How does an antibody grip a surface where an exposed phenylalanine sits among glutamates? The ring needs nonpolar cover, while the acids need water or polar partners. That is the problem posed by this site on the RGS domain of human Regulator of G-protein signaling 2.

The target sequence: AFDELLASKYGLAAFRAFLKSEFCEENIEFWLACEDFKKTKSPQKLSSKARKIYTDFIEKEAPKEINIDFQTKTLIAQNIQEATSGCFTTAQKRVYSLMENNSYPRFLESEFYQDLC

The starting antibody Fv: VH: EVQLVQSGAEVKKPGASVKVSCKASGYTFTNRRIHWVRQAPGQGLEWIGGIKASSDNTKYRQKFQGRVTMTADTSTSTVYMELSSLRSEDTAVYYCARPDPEIPDEGHQQPLSVWGQGTLVTVSS VL: DVQVTQSPSSLSASVGDRVTITCRSSQSLHILDGYNGLSWYLHKPGKAPQLLIYEASKRASGVPDRFSGSGSGTDFTLTISSLQPEDFATYYCMQSLTSTLTFGQGTKVEIK

Computed backbone of the complex, before any changes:
């Protein structure tokens, strides 16, 4: 299952390589950054990590801009001023769904998965 | 306004190489892919390959593997396609193309919404 | 690789006619929530290709209402509801499900 793939060190590495070969590695990088963000306990670090995720993945023309809807980006922009652990949850779920429904089935048919097994 | 401006027409002999440039303007040179597509006389559109400039990651159609190299210079917002060991069959108009970030697309792969003006490469003896 | 095949290869029609072009994919182009990785382009000699339709059915900015796209999965249709003199061109579908893009062979639309 996809959640088991993401929990596996070697599985995740293979999937990340597959996404890079498909020009969409920003999706897994964003998802991982959001997972790390949710583990952050310090209020000071929470604010700084939220701003970095925003500038890396969400801002128009960000270096790793993910392709999500305008409404979700707008909500993130509003919420980042007083960031909580949940400020990226909607975007993270959307990106997870894109990977699970499109990338993961194609990964299972790829040489990256064959080499893993 | 996003624009792609390509280098000028080239005339080459068989066996030579050609390097075509594609300069992006109007938006920052982002993680978006730039693709190269050609059309030989009397033929349809043919995808050659693509590059993601932010990661310098490339993918080429198999028939061009070994003859094509794509590179990017992020400081000048320019992508290059070099095709070597030219043959007369390589005579074509070569286009660069990319997604326009102002056209929504929620998939992994995006349509080719912005096109360069094309570069005629003529290969003749 | 995912293949796409267009039908017909060429057609002749009069101004005002309804024109239909089909594109069939060797595998489903469905991505998520009904979105499909299929787009349509118009190409005239001496000009760059122009995006007409993306995600199977969405018109690109500035494309007239007479152009519409439909279909999902493996079967897609481009319709020109009332052909105009400027619409004679070659039309291409393109799959973008994977990073290896594939164009159909093209459909040349000629005006009688």
């Amino acid at each position: 299952a996809f959640d088991e793939l993401l929990a596996s060190k070697y599985g995740l590495a293979a999937f990340r390589a597959f996404l890079k070969s498909e020009f969409c590695e920003e999706n897994i990088e964003f998802w991982l950054a959001c997972e790390d963000f949710k583990k952050t306990k310090s209020p000071q670090k929470l604010s700084s990590k939220a701003r970095k995720i925003y500038t890396d993945f969400i801002e128009k023309e960000a270096p790793k801009e993910i392709n999500i809807d305008f409404q979700t980006k707008t909500l993130i922009a509003q919420n980042i001023q007083e960031a909580t652990s949940g400020c990226f949850t909607t975007a993270q779920k959307r990106v997870y769904s894109l990977m699970e429904n499109n990338s993961y089935p194609r990964f299972l048919e790829s040489e990256f998965y064959q080499d893993l097994c | 306004e996003v624009q792609l401006v390509q280098s000028g027409a080239e005339v080459k002999k068989p066996g030579a190489s050609v390097k075509v440039s594609c300069k992006a303007s109007g938006y920052t040179f982002t993680n978006r892919r730039i693709h190269w597509v050609r059309q030989a006389p009397g033929q349809g559109l043919e995808w050659i390959g693509g590059i993601k400039a932010s990661s310098d990651n490339t993918k080429y159609r198999q028939k061009f593997q070994g003859r094509v190299t794509m590179t990017a210079d992020t400081s000048t917002s320019t992508v290059y396609m070099e095709l070597s060991s030219l043959r007369s069959e390589d005579t074509a108009v070569y286009y660069c193309a990319r997604p326009d970030p102002e056209i929504p697309d929620e998939g992994h792969q995006q349509p080719l919404s912005v096109w360069g003006q094309g570069t005629l490469v003529t290969v003749s003896s | 690789d995912v293949q796409v095949t267009q039908s017909p290869s060429s057609l002749s029609a009069s101004v005002g006619d309804r024109v239909t072009i089909t594109c069939r994919s060797s595998q489903s182009l469905h991505i998520l929530d009904g979105y499909n990785g299929l787009s349509w382009y118009l190409h005239k000699p001496g000009k760059a290709p122009q995006l007409l339709i993306y995600e199977a059915s969405k018109r690109a900015s500035g494309v007239p209402d007479r152009f519409s796209g439909s279909g999902s999965g493996t079967d897609f249709t481009l319709t020109i509801s009332s052909l105009q003199p400027e619409d004679f061109a070659t039309y291409y579908c393109m799959q973008s499900l994977t990073s290896t893009l594939t164009f159909g062979q093209g459909t040349k639309v000629e005006i009688k």

Every structure and binding effect here is computed, and none is measured. Numbering runs sequentially along each chain, with no antibody scheme. Binder residues are marked heavy or light, and all others belong to the target.

At the start, heavy R33, K52, N57 and K59 gather around the target's F23. CDR-H1 also lies along the loop from E61 to E65, while CDR-H3 and CDR-L1 meet the helical stretch from R94 to S103. Each variant is compared with the working design, the best so far.

Does heavy S55H favour or disfavour binding? It is predicted to do neither. In CDR-H2, the serine hydrogen-bonds to E25, whereas histidine finds no lasting partner. That bond seems dispensable, or is offset by new CDR-H1 contacts with K60 and E61. We keep the serine.

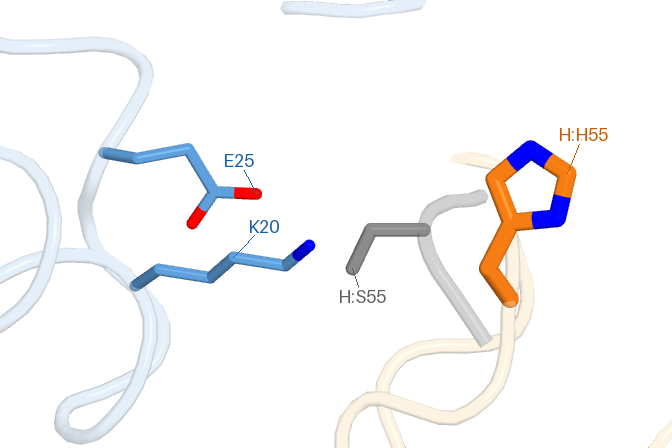
Heavy S55H with target K20 and E25, showing the old side chain in gray, the new in orange and target residues in blue. Only one of the repeated predictions is pictured each time, with dashes for its possible hydrogen bonds; a bond that most other predictions lack is treated as absent in the text.

Is the heavy Q110D variant a worse binder than the working design? No, it is modelled as equivalent. The CDR-H3 glutamine only grazes N67, so there is probably little to lose when the shorter aspartate falls out of contact. Glutamine stays.

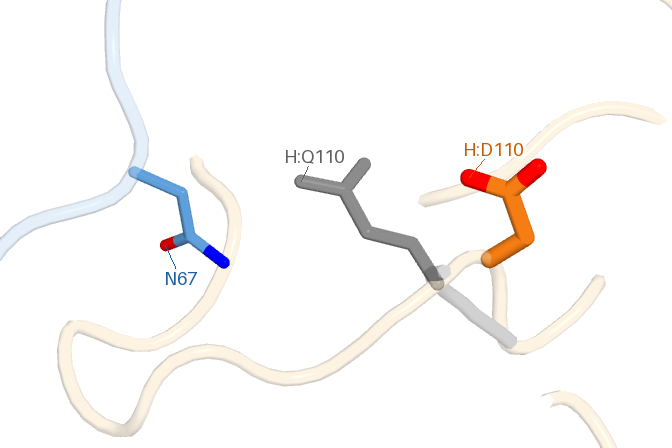
Heavy Q110D with target N67.

Can you tell me whether heavy T28N improves affinity? It does not; predicted affinity is steady. Threonine in CDR-H1 hardly reaches E61, and asparagine hydrogen-bonds to its backbone. Nearby heavy N31 also gains bonds to E61 but gives up the E65 backbone, which suggests an even trade. The mutation is set aside.

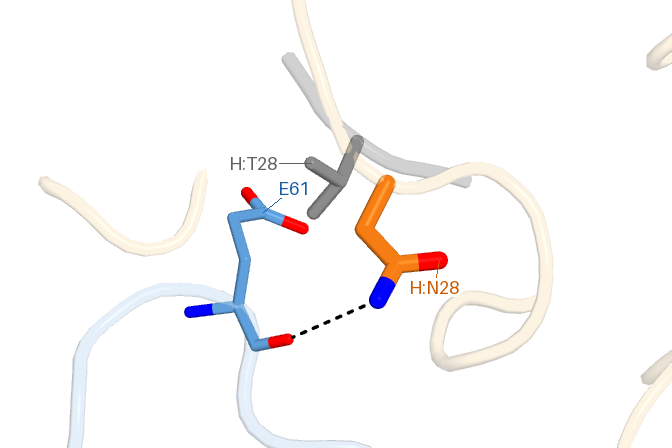
Heavy T28N with target E61.

True or false: light S99Y strengthens binding? False; computed binding is essentially unchanged. The CDR-L3 serine hydrogen-bonds to E22 and rests against E22 and F23. Tyrosine extends that packing to C24 but loses the hydrogen bonds, so added surface may just repay lost polar contact. Serine remains.

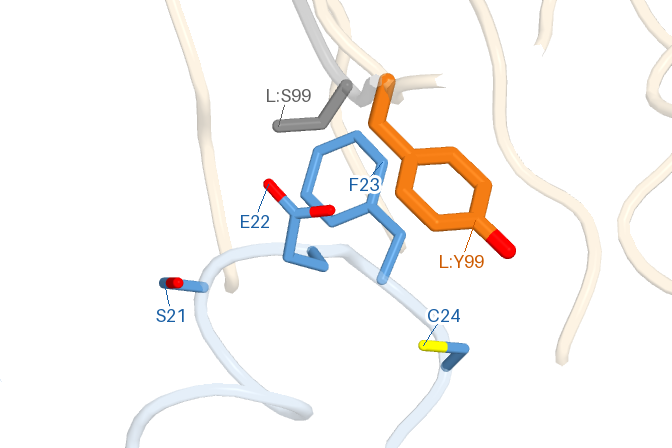
Light S99Y with target S21, E22, F23 and C24.

Is heavy K52F likely to strengthen binding? No, it is predicted to weaken it greatly. This CDR-H2 lysine lies against F23, hydrogen-bonds to its backbone and forms salt bridges with E25 and E26. With phenylalanine, the antibody cannot be placed reliably on the target. Lysine's hydrocarbon stem and charged tip appear to serve both the ring and the acids, and phenylalanine has nothing comparable to offer the acids. We retain lysine.

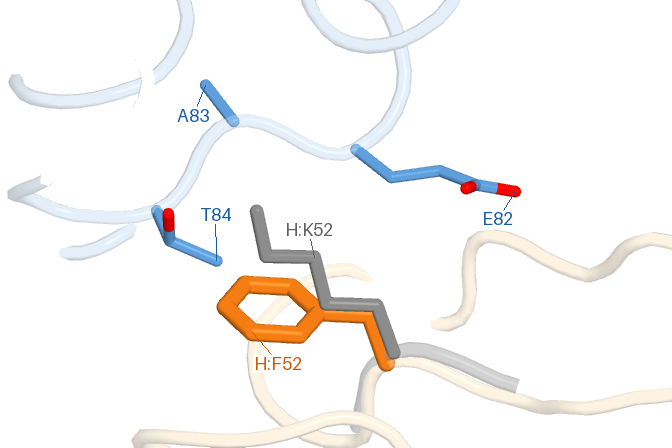
Heavy K52F, with the old binder laid onto the new pose and target E82, A83 and T84 drawn.

What is the predicted effect of light I31H on binding? Decline. Isoleucine in CDR-L1 just brushes N101 and N102. Histidine hydrogen-bonds to N102, but the antibody shifts and its CDR-H1 contacts rearrange, with heavy N31 leaving P63 and K64. Accommodating the ring may cost more than the bond returns, and the mutation is dropped.

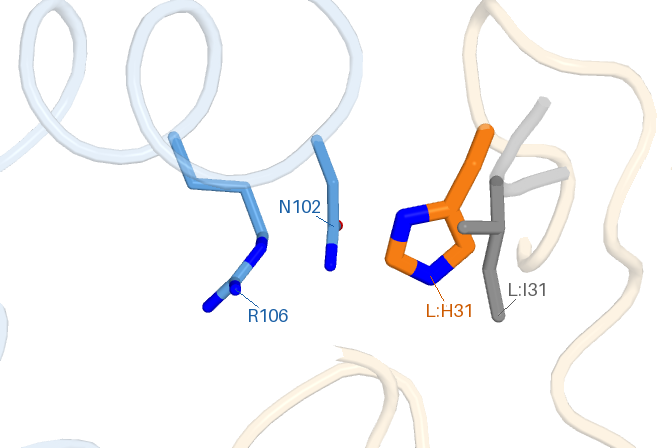
Light I31H, with the old binder laid onto the new pose and target N102 and R106 drawn.

Does heavy T30K help or hinder binding? Neither, by prediction. The CDR-H1 threonine sits against E61, and you might expect a lysine to pair with that acid. It settles against P63 instead, exchanging one packing contact for another. The working design is unchanged.

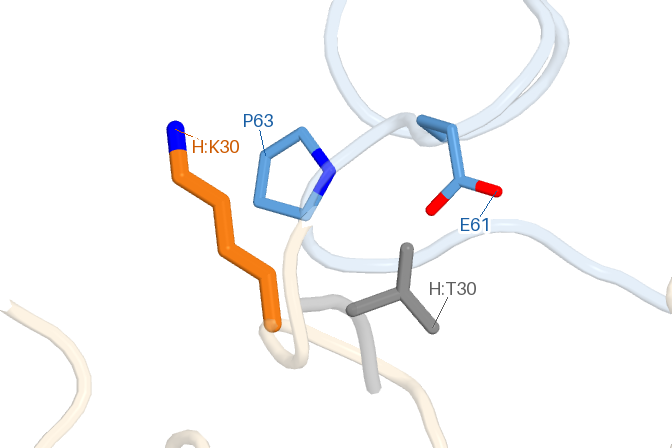
Heavy T30K with target E61 and P63.

Does the heavy D105P variant bind less well than the working design? No, the two are computed to be level. This CDR-H3 residue hydrogen-bonds to N67 through its own backbone, while proline simply leans on N67. Neither that bond nor the negative charge appears essential, but with no gain we keep aspartate.

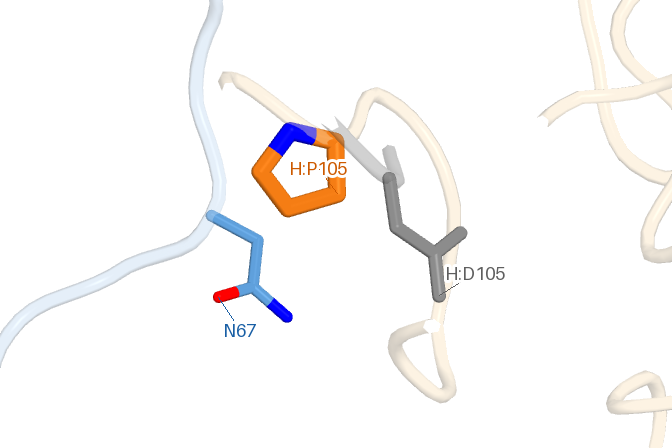
Heavy D105P with target N67.

Would you say that light I31D raises affinity? No, modelled affinity holds steady. Where isoleucine makes only glancing contact, aspartate packs against N102 and hydrogen-bonds to it, while heavy R32 loses its salt bridge to E65. Histidine and aspartate both bond to N102 without benefit, so that bond alone seems insufficient. Isoleucine stays.

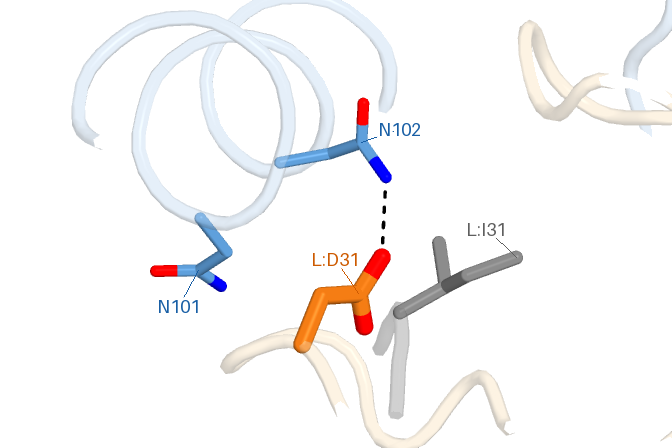
Light I31D with target N101 and N102.

Is it true that heavy Q110E strengthens binding? No; the prediction hardly moves. Glutamate matches glutamine in length, yet like aspartate it loses the faint touch on N67 and finds no stable replacement. The position appears indifferent to an added acid at this stage, and we leave it alone.

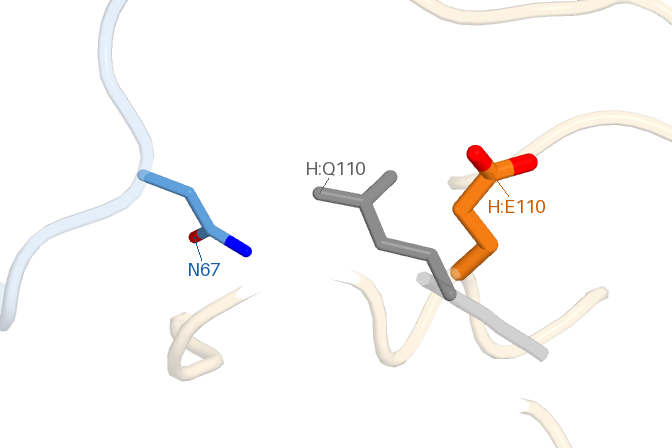
Heavy Q110E with target N67.

Is heavy Y27E likely to tighten binding? No, it is expected to be neutral. The CDR-H1 tyrosine rests on E61, and glutamate puts a negative charge beside that acid. The contacts do not explain why this goes unpunished, although water may screen the repulsion. Tyrosine is retained.

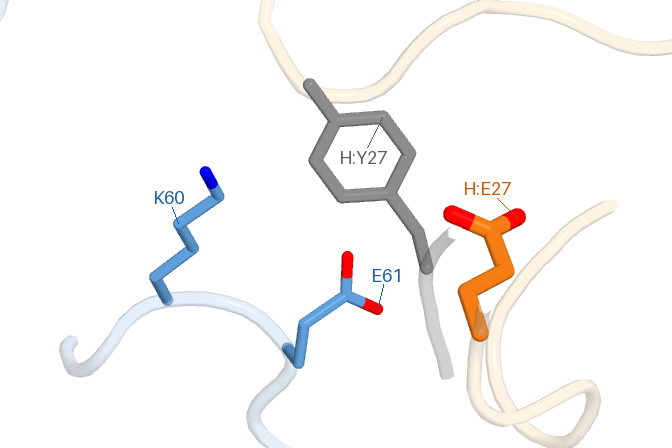
Heavy Y27E with target K60 and E61.

Which verdict describes the computed effect of heavy H108S on binding? Improvement. The CDR-H3 histidine presses against C24, L98 and N102 and hydrogen-bonds to S103, whereas serine keeps only the contact with C24.

Elsewhere, however, heavy R32 gains a hydrogen bond to N67, heavy E106 gains one to the D69 backbone, and light I31 closes against N101. A plausible reading is that the bulky ring props the surfaces apart, and a small residue lets its neighbours settle. This variant becomes the working design.

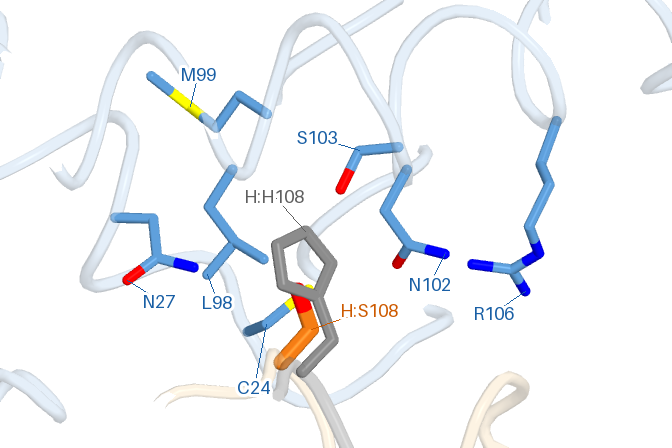
Heavy H108S with target C24, N27, L98, M99, N102, S103 and R106.

Does heavy N57T favour or disfavour binding? It slightly favours it, according to the prediction. Both residues at this CDR-H2 position hydrogen-bond to the K20 backbone and touch F23. Threonine moves its other packing contact from K20 to S21, and heavy S55 takes up the contact with K20. The compact, branched side chain may fit this helix end a little more snugly. We carry it forward alongside heavy H108S.

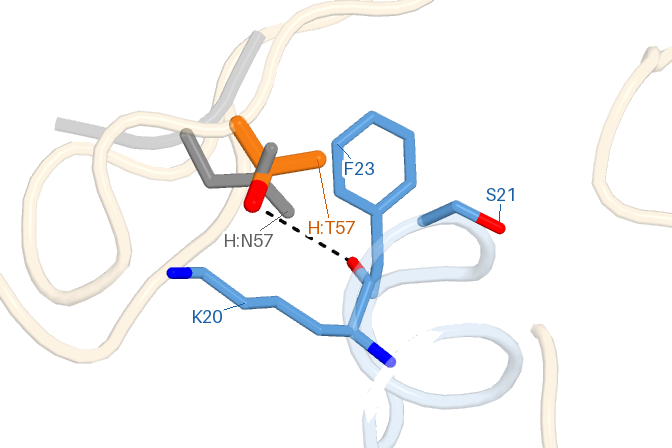
Heavy N57T with target K20, S21 and F23.

Is the heavy R33P variant worse at binding than the working design? No, it is predicted to be better. By now this CDR-H1 arginine touches F23, hydrogen-bonds to its backbone and forms a salt bridge with E26. Proline keeps only the packing against F23, while heavy R32 recovers the bond to N67 that lapses with heavy N57T.

Proline may steady the loop while offering the ring a nonpolar face. Removing arginine may also relieve crowding of positive charge, since heavy K52 already pairs with E26. The mutation joins the working design.

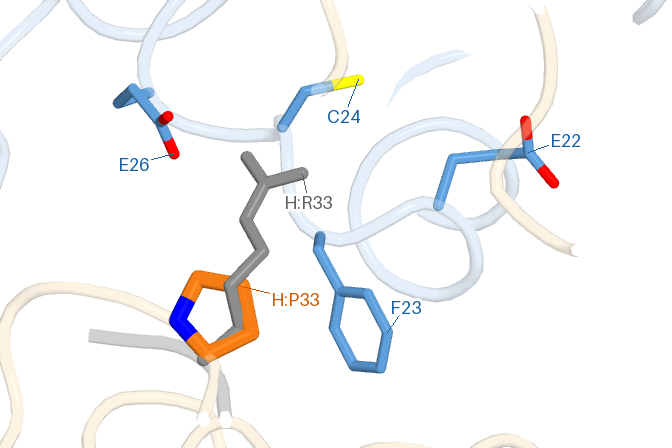
Heavy R33P with target E22, F23, C24 and E26.

Can you tell me whether light L32F improves affinity? It does not; computed affinity stays about the same. In the working design, this CDR-L1 leucine contacts only S97, and phenylalanine spreads across R94, S97 and L98. Covering more of this partly polar helix apparently adds little, so leucine remains.

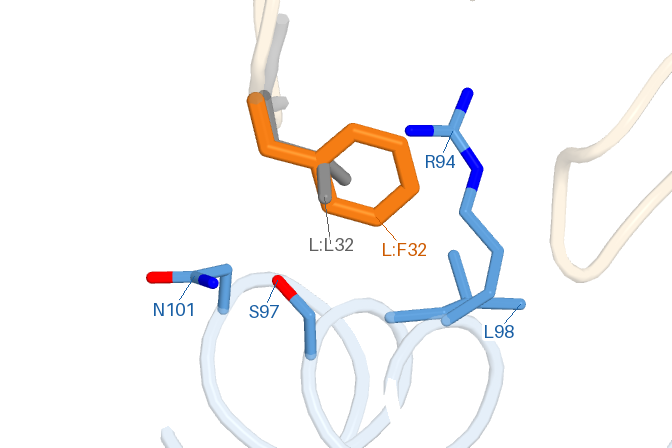
Light L32F with target R94, S97, L98 and N101.

True or false: heavy E106T strengthens binding? False; predicted binding is much as before. The CDR-H3 glutamate forms a salt bridge with R94 and bonds to the D69 backbone, but also sits near that aspartate's negative charge. Threonine preserves the packing against I68 and D69 and holds R94 through hydrogen bonds. Losing an attraction and a repulsion together may balance out. We keep glutamate.

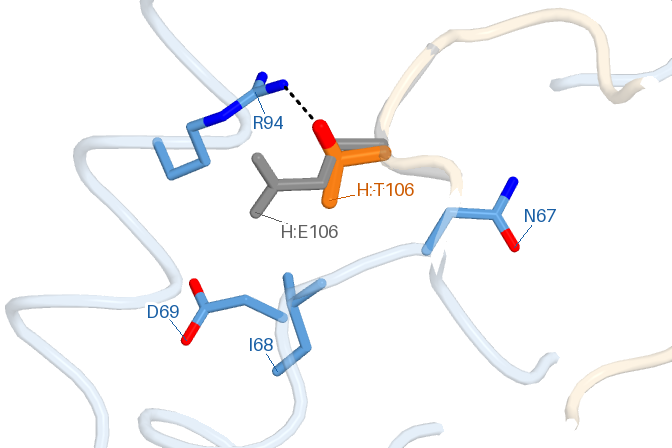
Heavy E106T with target N67, I68, D69 and R94.

Is light S99N likely to strengthen binding? No, it is modelled as neutral. Serine hydrogen-bonds to E22 and packs against it, while asparagine bonds to the S21 backbone and touches E22 and F23. Heavy K52 and heavy S55 meanwhile lose their links to E25, perhaps offsetting new bonds to E61 and N67. Serine stays.

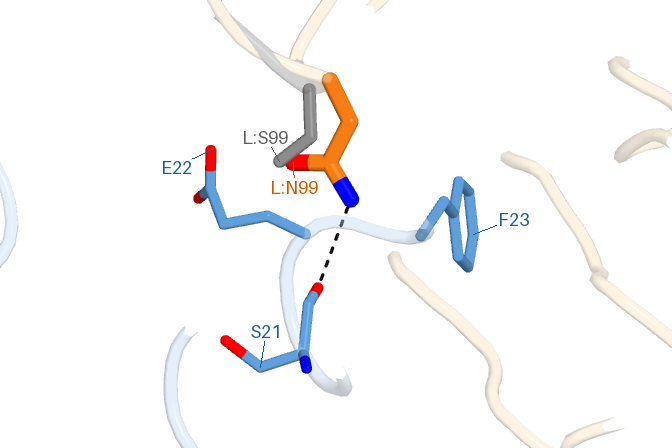
Light S99N with target S21, E22 and F23.

The best design of the series combines heavy R33P/N57T/H108S. It is predicted to bind far better than the start, and its interface is modelled with confidence.

Its sequence: VH: EVQLVQSGAEVKKPGASVKVSCKASGYTFTNRPIHWVRQAPGQGLEWIGGIKASSDTTKYRQKFQGRVTMTADTSTSTVYMELSSLRSEDTAVYYCARPDPEIPDEGSQQPLSVWGQGTLVTVSS VL: DVQVTQSPSSLSASVGDRVTITCRSSQSLHILDGYNGLSWYLHKPGKAPQLLIYEASKRASGVPDRFSGSGSGTDFTLTISSLQPEDFATYYCMQSLTSTLTFGQGTKVEIK

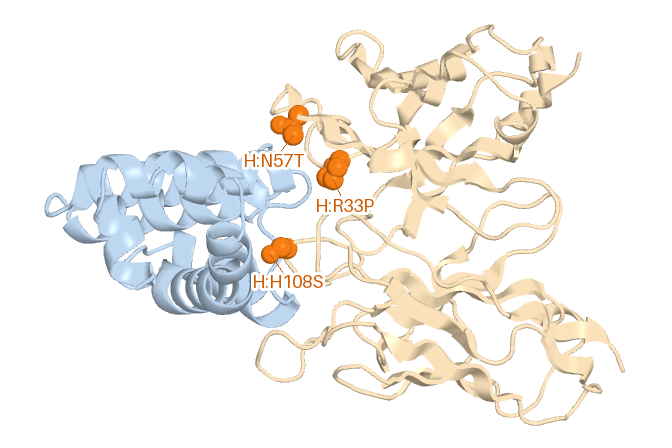
The whole final complex, with the target pale blue, the binder pale orange and the side chains that differ from the start as orange spheres.

What, then, does this target want from a binder? The predictions favour close cover for F23, supplied by heavy P33, H35, K52, T57 and K59, with positive charge directed at the surrounding acids. Heavy K52 pairs with E25 and E26 and has the strongest evidence of being essential. E22 is met by heavy K59 and light S99. Farther out, heavy R32 pairs with E65, heavy E102 with K60, and heavy E106 with R94, although the first two pairs are untested and threonine serves equally well at heavy 106.

The predicted gains come from compact side chains: proline at heavy 33, serine at heavy 108, which hydrogen-bonds to N102 in the final complex, and, more modestly, threonine at heavy 57. The predictions argue against phenylalanine at heavy 52, histidine at light 31 or heavy 108, and arginine at heavy 33, and they offer no reward for aromatic rings at light 32 or light 99. They favour keeping the lysine that serves both ring and acids, with small residues nearby, even where larger ones would touch more of the target.